# Designing a minibinder for calmodulin-like protein 4

Target, calmodulin-like protein 4: MAKFLSQNQIDEFKECFSLYDKKRKGKIEAKDLITVMRCLGTSPTYNEVDRHLQVHKIDKTGELDFSTFLTMMHRQMQQEDPKTEILEAMRMTDKHKKGYIQASELRAKLTGLGEKLTDKEVDELFKEAHVGRDGLVHYEEFTRMVTLPTVDY

Starting binder, 94 residues: SEAAREILREFRRELKELSKEYRKDVAEFLAEAKDEDEDEEDEEVDFGFMRIVLYYRKRRILRNALKRVDGDDEEREEVKEILIEIFNGGDDDD

This is the structural model for those sequences.
Amino acid sequence: MAKFLSQNQIDEFKECFSLYDKKRKGKIEAKDLITVMRCLGTSPTYNEVDRHLQVHKIDKTGELDFSTFLTMMHRQMQQEDPKTEILEAMRMTDKHKKGYIQASELRAKLTGLGEKLTDKEVDELFKEAHVGRDGLVHYEEFTRMVTLPTVDY
Amino acid sequence: SEAAREILREFRRELKELSKEYRKDVAEFLAEAKDEDEDEEDEEVDFGFMRIVLYYRKRRILRNALKRVDGDDEEREEVKEILIEIFNGGDDDD
């Protein structure tokens, strides 16, 4: 997303930030930063969060105010690419850099994490992404297919 | 047209509701990961897979909205372009 923050977005960020401002002093702990960012729909890695903190000269035991948090959120949202984030997760799973993972492994994650997909929903997803019968997910192609808006489905 | 604006309004509302559900889902996942003492690398991987679920849900909402688009060819293409633009923007501002 490459646009300025709307007032609705700022209000939403403030609401979530306030949940982690336990002492009600307008600050959150640096250790909570990744959690707040993830809850608001970004997908920072721990290295990216460390970089944000480093740029603003905040150590891991420190705190940050809402204004600083907004700056970090805006920058994170500008640099994020959902396709890249999914690819990194697949690559971390594919330790030998084969370019694929087992379809059974992906299914286990999708049916077991968060708002779980049913096996039928995974079947639909695999069909949409052209996952073949060889039991392998070639994840660069899978990721491209999953993140495309399409009118044919 | 009036019908097209209603489709767009409903699409934005459904995406907003999905965002709210996703935030709750992330919070619950992170709470469970803390209780299970999950490694930072494993957490990052699992979070990436949760994004796949989010995209599947978004695509279903888009597909349903596209099926409701009506009108002449020019109006249908205009509305479809707007729906796809909203989908690609990934925000809930209104």

The binder's second helix lies against a hydrophobic target surface that includes I86, M90, L110 and F142, bordered by acidic residues such as E85, E121 and E128. Its first helix reaches target T35, R38, C39 and the loop around G114. Every structure and outcome here is a model's prediction, untested by experiment.

Swaps always name binder residues. Each variant is compared with the baseline, the best design so far.

## 1. D25R, D46Y, G48W

Q: What do D25R, D46Y and G48W do together?

A: Predicted affinity falls, and the binder cannot be placed reliably. D46Y removes the charge that paired with target K109, and tryptophan may crowd target I86 and A89, but both explanations are guesses.

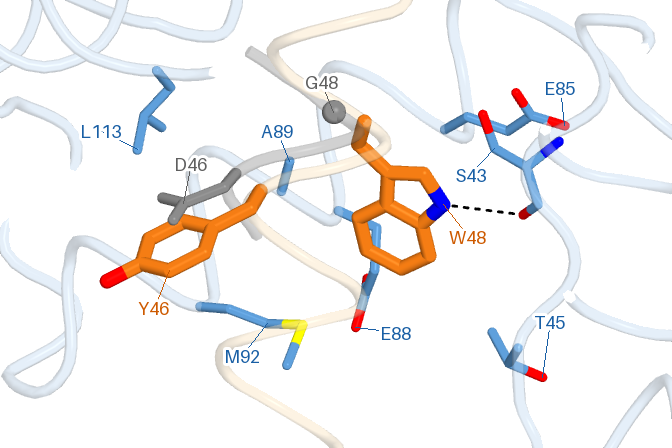
G48W and D46Y near target E85, A89 and L113, with old side chains gray, new ones orange and target residues blue. Here and below, any dashes link polar atoms that lie close in one sampled model; the text follows the consensus of the predictions, so the two can differ.

## 2. D25E, F47M, R59L

Q: How does the binder fare with D25E, F47M and R59L?

A: Predicted affinity holds steady. Leucine gives up arginine's salt bridge to target E128 and its backbone hydrogen bonds, while binder M47 still meets target R38. New contacts with target G114 and E115 may compensate.

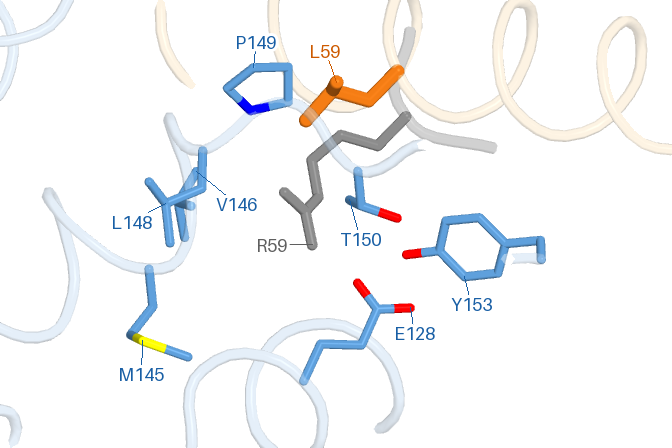
R59L beside target E128, M145, V146 and L148.

## 3. E43R, R63Q, N88S, D94F

Q: What follows from E43R, R63Q, N88S and D94F?

A: There is little change in predicted affinity. Salt bridges to target R38 and E128 go, but binder E44 takes over R38 and binder R59 already serves E128, so these pairs may be redundant.

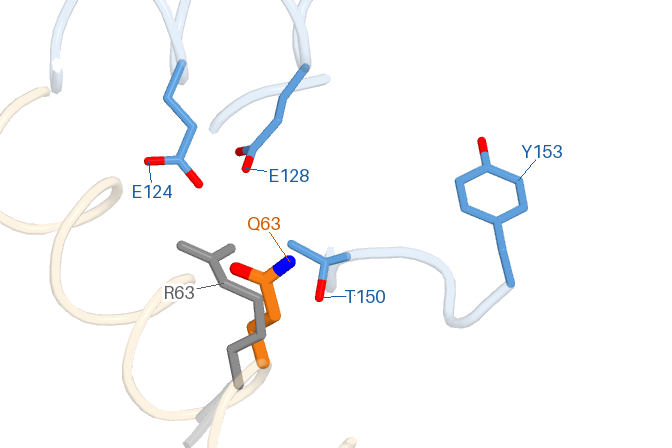
R63Q near target E124, E128 and T150.

## 4. R51K, V53Q, L66I

Q: Where do R51K, V53Q and L66I take the design?

A: Predicted affinity increases, and this becomes the baseline. Lysine keeps the bridge to target E85 and adds contact with I86. Glutamine still touches target L117 and, unlike valine, hydrogen-bonds to the backbone of L110 and L113. Satisfying that backbone plausibly helps, though no swap is tested alone.

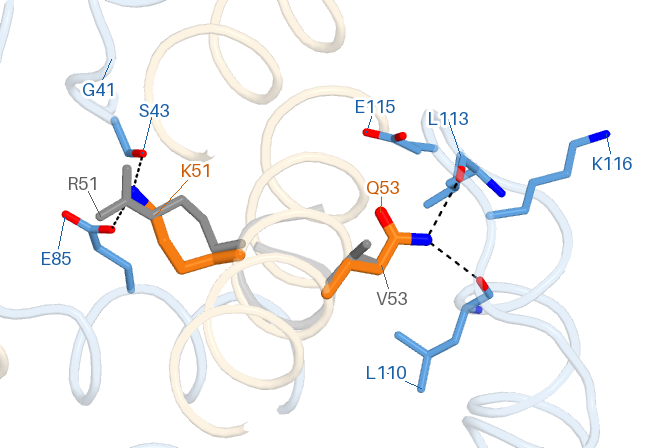
R51K and V53Q with target S43, E85, L110 and L113.

## 5. E21D, A27L, L30M, E40D

Q: What is the effect of E21D, A27L, L30M and E40D?

A: Predicted affinity stays level. Binder L27 rests on target C39, and binder M30 keeps touching target T35. The acidic swaps preserve both the like charge near target E115 and the contact with Y46.

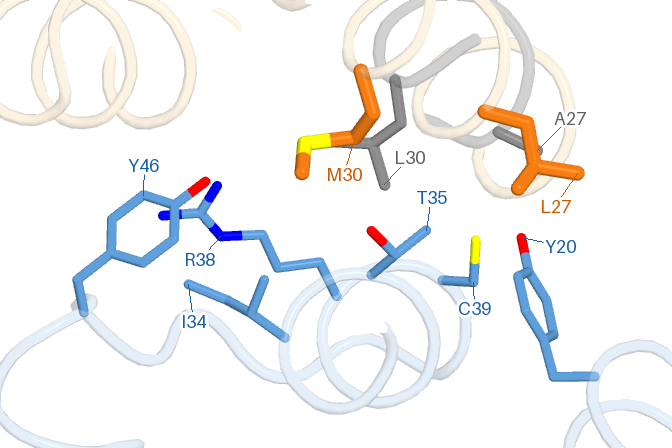
L30M and A27L near target T35, R38 and C39.

## 6. D25T, E43D, L62P

Q: What happens with D25T, E43D and L62P?

A: Predicted affinity falls sharply. The binder shifts, and all three positions lose their partners, including target E115, R38 and P149. Proline is the natural suspect, since it cannot donate the backbone hydrogen bond that the second helix needs.

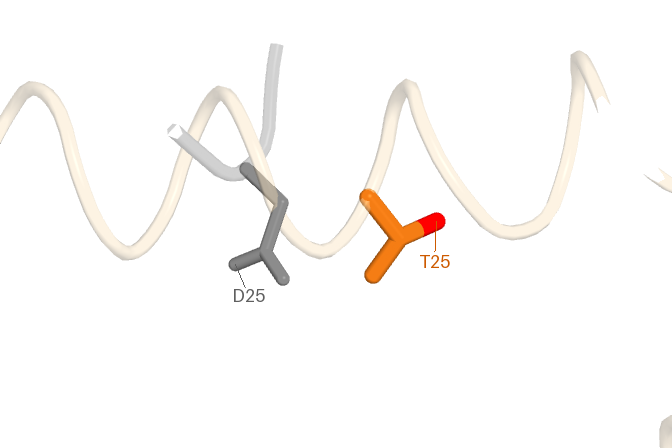
D25T, with the old binder overlaid on the new pose and no target residue near enough to draw.

## 7. D25E, Y55H, D93N

Q: How do D25E, Y55H and D93N play out?

A: A large decrease in predicted affinity follows, with no dependable placement. D25E was tolerated in variant 2 and binder D93 only grazed the target. That points tentatively to Y55H, whose smaller, more polar ring may cover target P82 poorly.

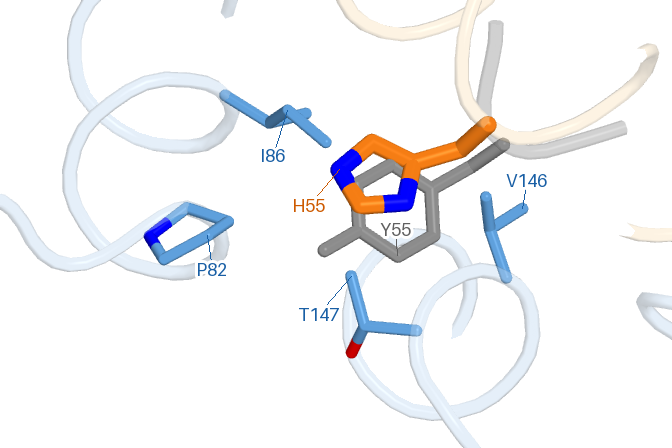
Y55H beside target P82, I86 and T147.

## 8. D25E, E43N, E44F

Q: And D25E combined with E43N and E44F?

A: Predicted affinity is essentially unchanged. Phenylalanine spreads over target R38, A89 and M92, while asparagine abandons the R38 salt bridge. Gain and loss may cancel.

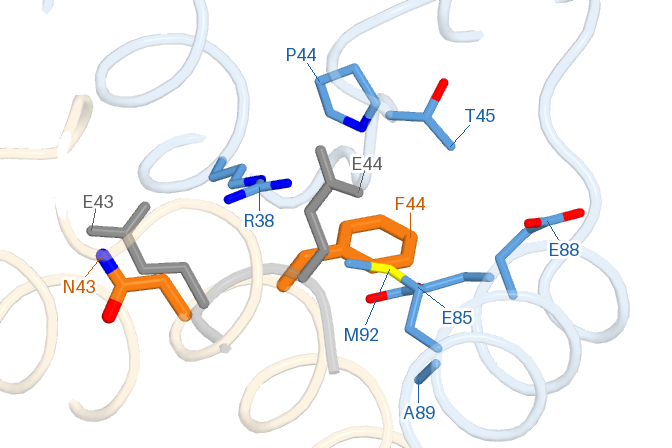
E44F and E43N near target R38, T45, A89 and M92.

## 9. E40L, R59Y, R63Y

Q: What comes of E40L, R59Y and R63Y?

A: Predicted affinity decreases. Binder L40 still touches target Y46, and binder Y59 lies along target V146 to P149, but neither tyrosine can pair with target E128. Losing either arginine was tolerated earlier, which suggests that E128 needs a positive partner from at least one.

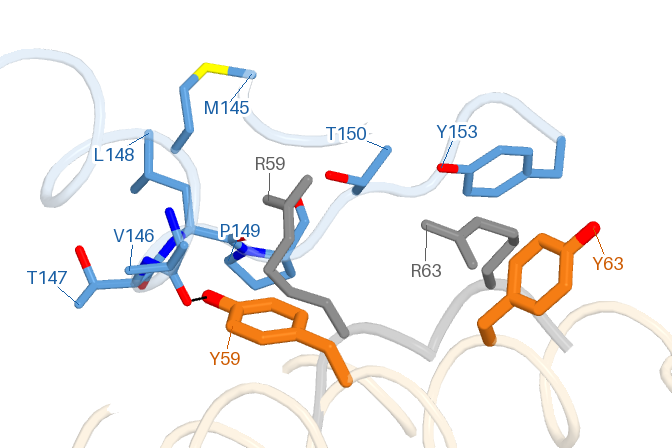
R59Y and R63Y by target V146, T147, L148 and P149.

## 10. V45A, F47N, K51E

Q: How does the design respond to V45A, F47N and K51E?

A: Predicted affinity falls. Alanine keeps contact with target M92, but asparagine leaves R38. K51E replaces the bridge to target E85 with a like charge, a probable cost at this acidic edge.

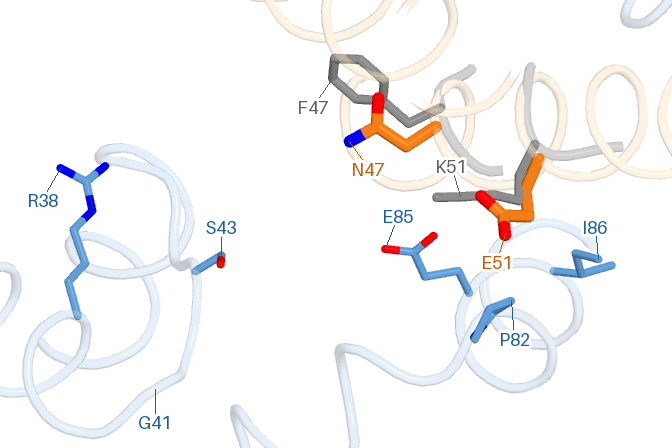
K51E and F47N near target R38, S43 and E85.

## 11. D25S, L30M, D72S

Q: What do D25S, L30M and D72S bring?

A: Predicted affinity rises, giving a new baseline. Serine at 25 removes a negative charge beside target E115, which now forms a salt bridge with binder R57. This may explain the gain, since binder M30 keeps leucine's partners and binder S72 has no lasting contact.

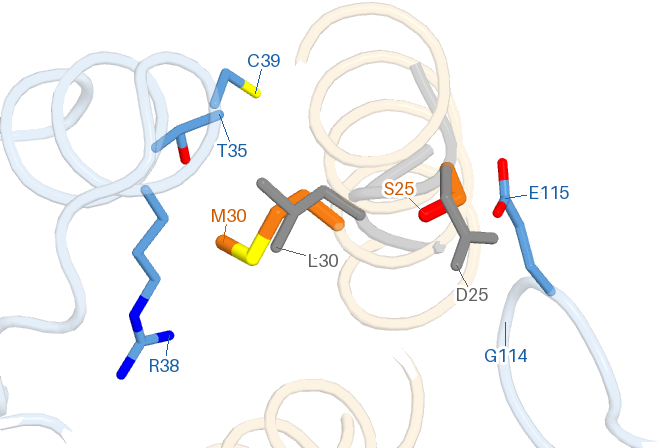
D25S and L30M with target T35, R38, G114 and E115.

## 12. E43T, F47I, G48V, K80I

Q: What results from E43T, F47I, G48V and K80I?

A: Predicted affinity increases, and all four swaps carry forward. Valine settles against target I86 and A89, which glycine only brushed. Binder I47 meets target R38 and S43, and binder I80 reaches target Y153. The added nonpolar contact seems to outweigh the salt bridge lost at binder position 43.

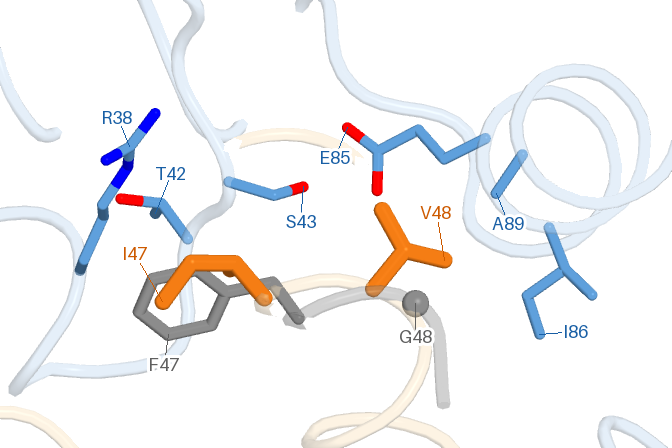
F47I and G48V against target R38, S43, I86 and A89.

## 13. R23A, R59K, R63K

Q: What changes with R23A, R59K and R63K?

A: Predicted affinity hardly moves. Alanine loses the bridge to target E15 but still touches C39. Binder K59 bonds to target backbone and binder K63 pairs with target E128, consistent with one positive partner being enough.

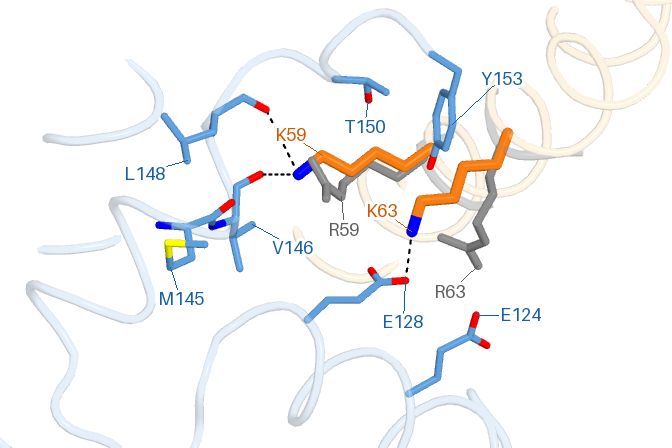
R59K and R63K near target E128, M145, V146 and L148.

## 14. K20N, E21R, M30G, Q53N

Q: How do K20N, E21R, M30G and Q53N compare with the baseline?

A: Predicted affinity decreases, even though binder R21 pairs with target E115 and binder N53 retains the backbone bonds. M30G is the likelier cause: glycine leaves target T35 and R38 uncovered and tends to destabilize helices.

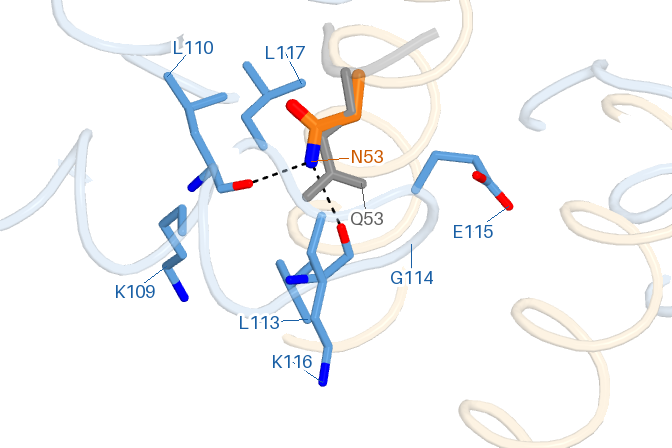
Q53N beside target L110, L113, E115 and L117.

## 15. R23Q, E41Y, Y56F

Q: What about R23Q, E41Y and Y56F?

A: Here predicted affinity falls. Binder Y41 adds a backbone bond to target M92, and glutamine loses the E15 bridge, a loss tolerated with R23A. Phenylalanine lacks the hydroxyl that bonded to target E124, so Y56F is a plausible, unproven cause.

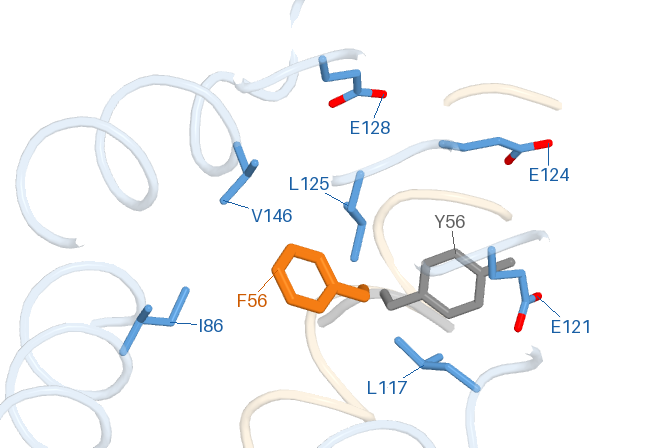
Y56F among target L117, E121, E124 and L125.

## 16. K20R, I52L, R57K

Q: Where do K20R, I52L and R57K leave the binder?

A: Predicted affinity remains about the same. Leucine loses target I86 but keeps L110 and F142, lysine preserves the E115 bridge, and arginine adds one to E15. The chemistry is largely conserved.

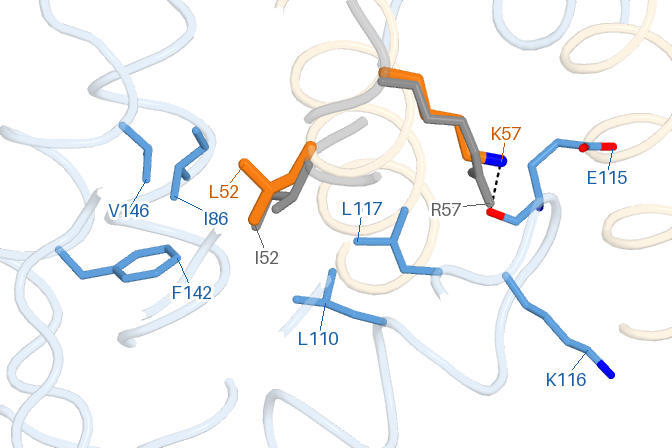
I52L and R57K with target L110, E115 and F142.

## 17. K20R, E21R, A27M, N88H

Q: What does K20R do alongside E21R, A27M and N88H?

A: No clear change in predicted affinity appears. Binder R21 turns a like-charge encounter with target E115 into a salt bridge, and methionine reaches target L19, Y20 and C39. The contacts do not explain why these additions bring nothing.

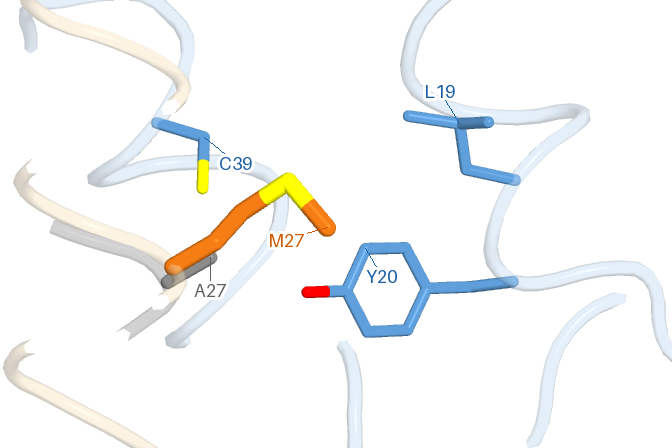
A27M beside target L19, Y20 and C39.

## 18. M30K, R57Y, N88Q

Q: What is the outcome of M30K, R57Y and N88Q?

A: Predicted affinity falls steeply. The binder moves, and its R23 loses target E15, C16 and C39. Lysine leaves target T35 and R38, perhaps repelled by the arginine, while tyrosine forfeits the E115 salt bridge. Either could contribute.

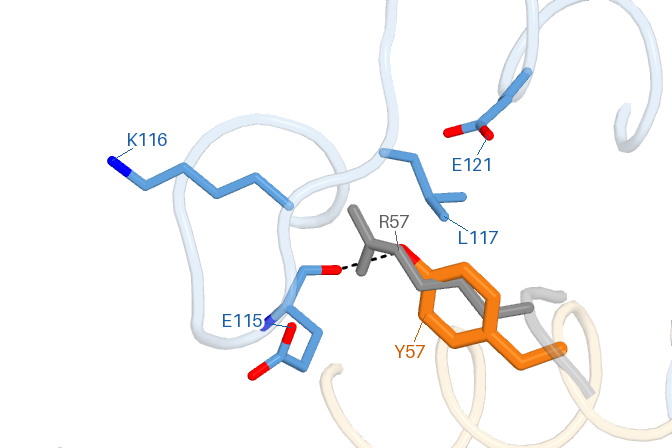
R57Y near target E115, K116, L117 and E121.

## What this target wants

The best design is variant 12, which also carries the swaps of variants 4 and 11. Its modelled interface is confident, and its predicted affinity is far above that of the start.

Final binder: SEAAREILREFRRELKELSKEYRKSVAEFMAEAKDEDEDEEDTEVDIVFMKIQLYYRKRRILRNAIKRVDGSDEEREEVIEILIEIFNGGDDDD

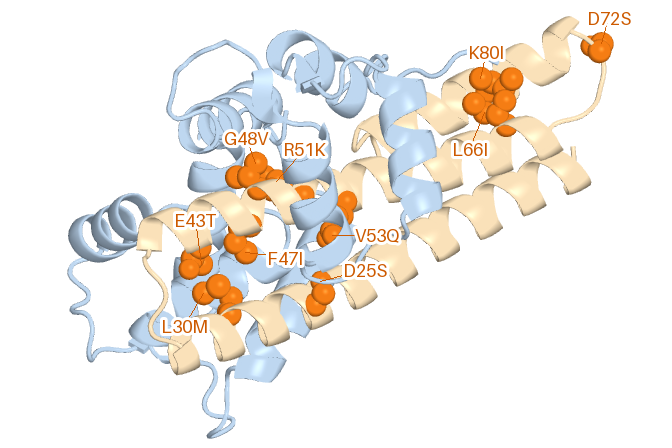
The final complex, with the target pale blue, the binder pale orange and side chains that differ from the start as orange spheres.

Because swaps came in groups, preferences at single positions are inferences. The predictions favor an intact second helix with a nonpolar face: binder V48, F49 and I52 cover target I86, A89, M90, L110 and F142. They favor tyrosine at binder 55, against target P82, and at 56, where the hydroxyl reaches target E124. Binder 53 suits an amide that can bond to target backbone.

Around this core, they favor positive side chains at binder 51 for target E85, at 57 for E115, and at 59 or 63 for E128. On the binder's first helix, 30 suits leucine or methionine against target T35 and R38, and 25 suits serine. Binder 43 tolerates several side chains.

The predictions argue against proline within the binder's second helix, a very bulky residue at 48, an acid at 51, glycine or lysine at 30, and removing both positive charges that face target E128.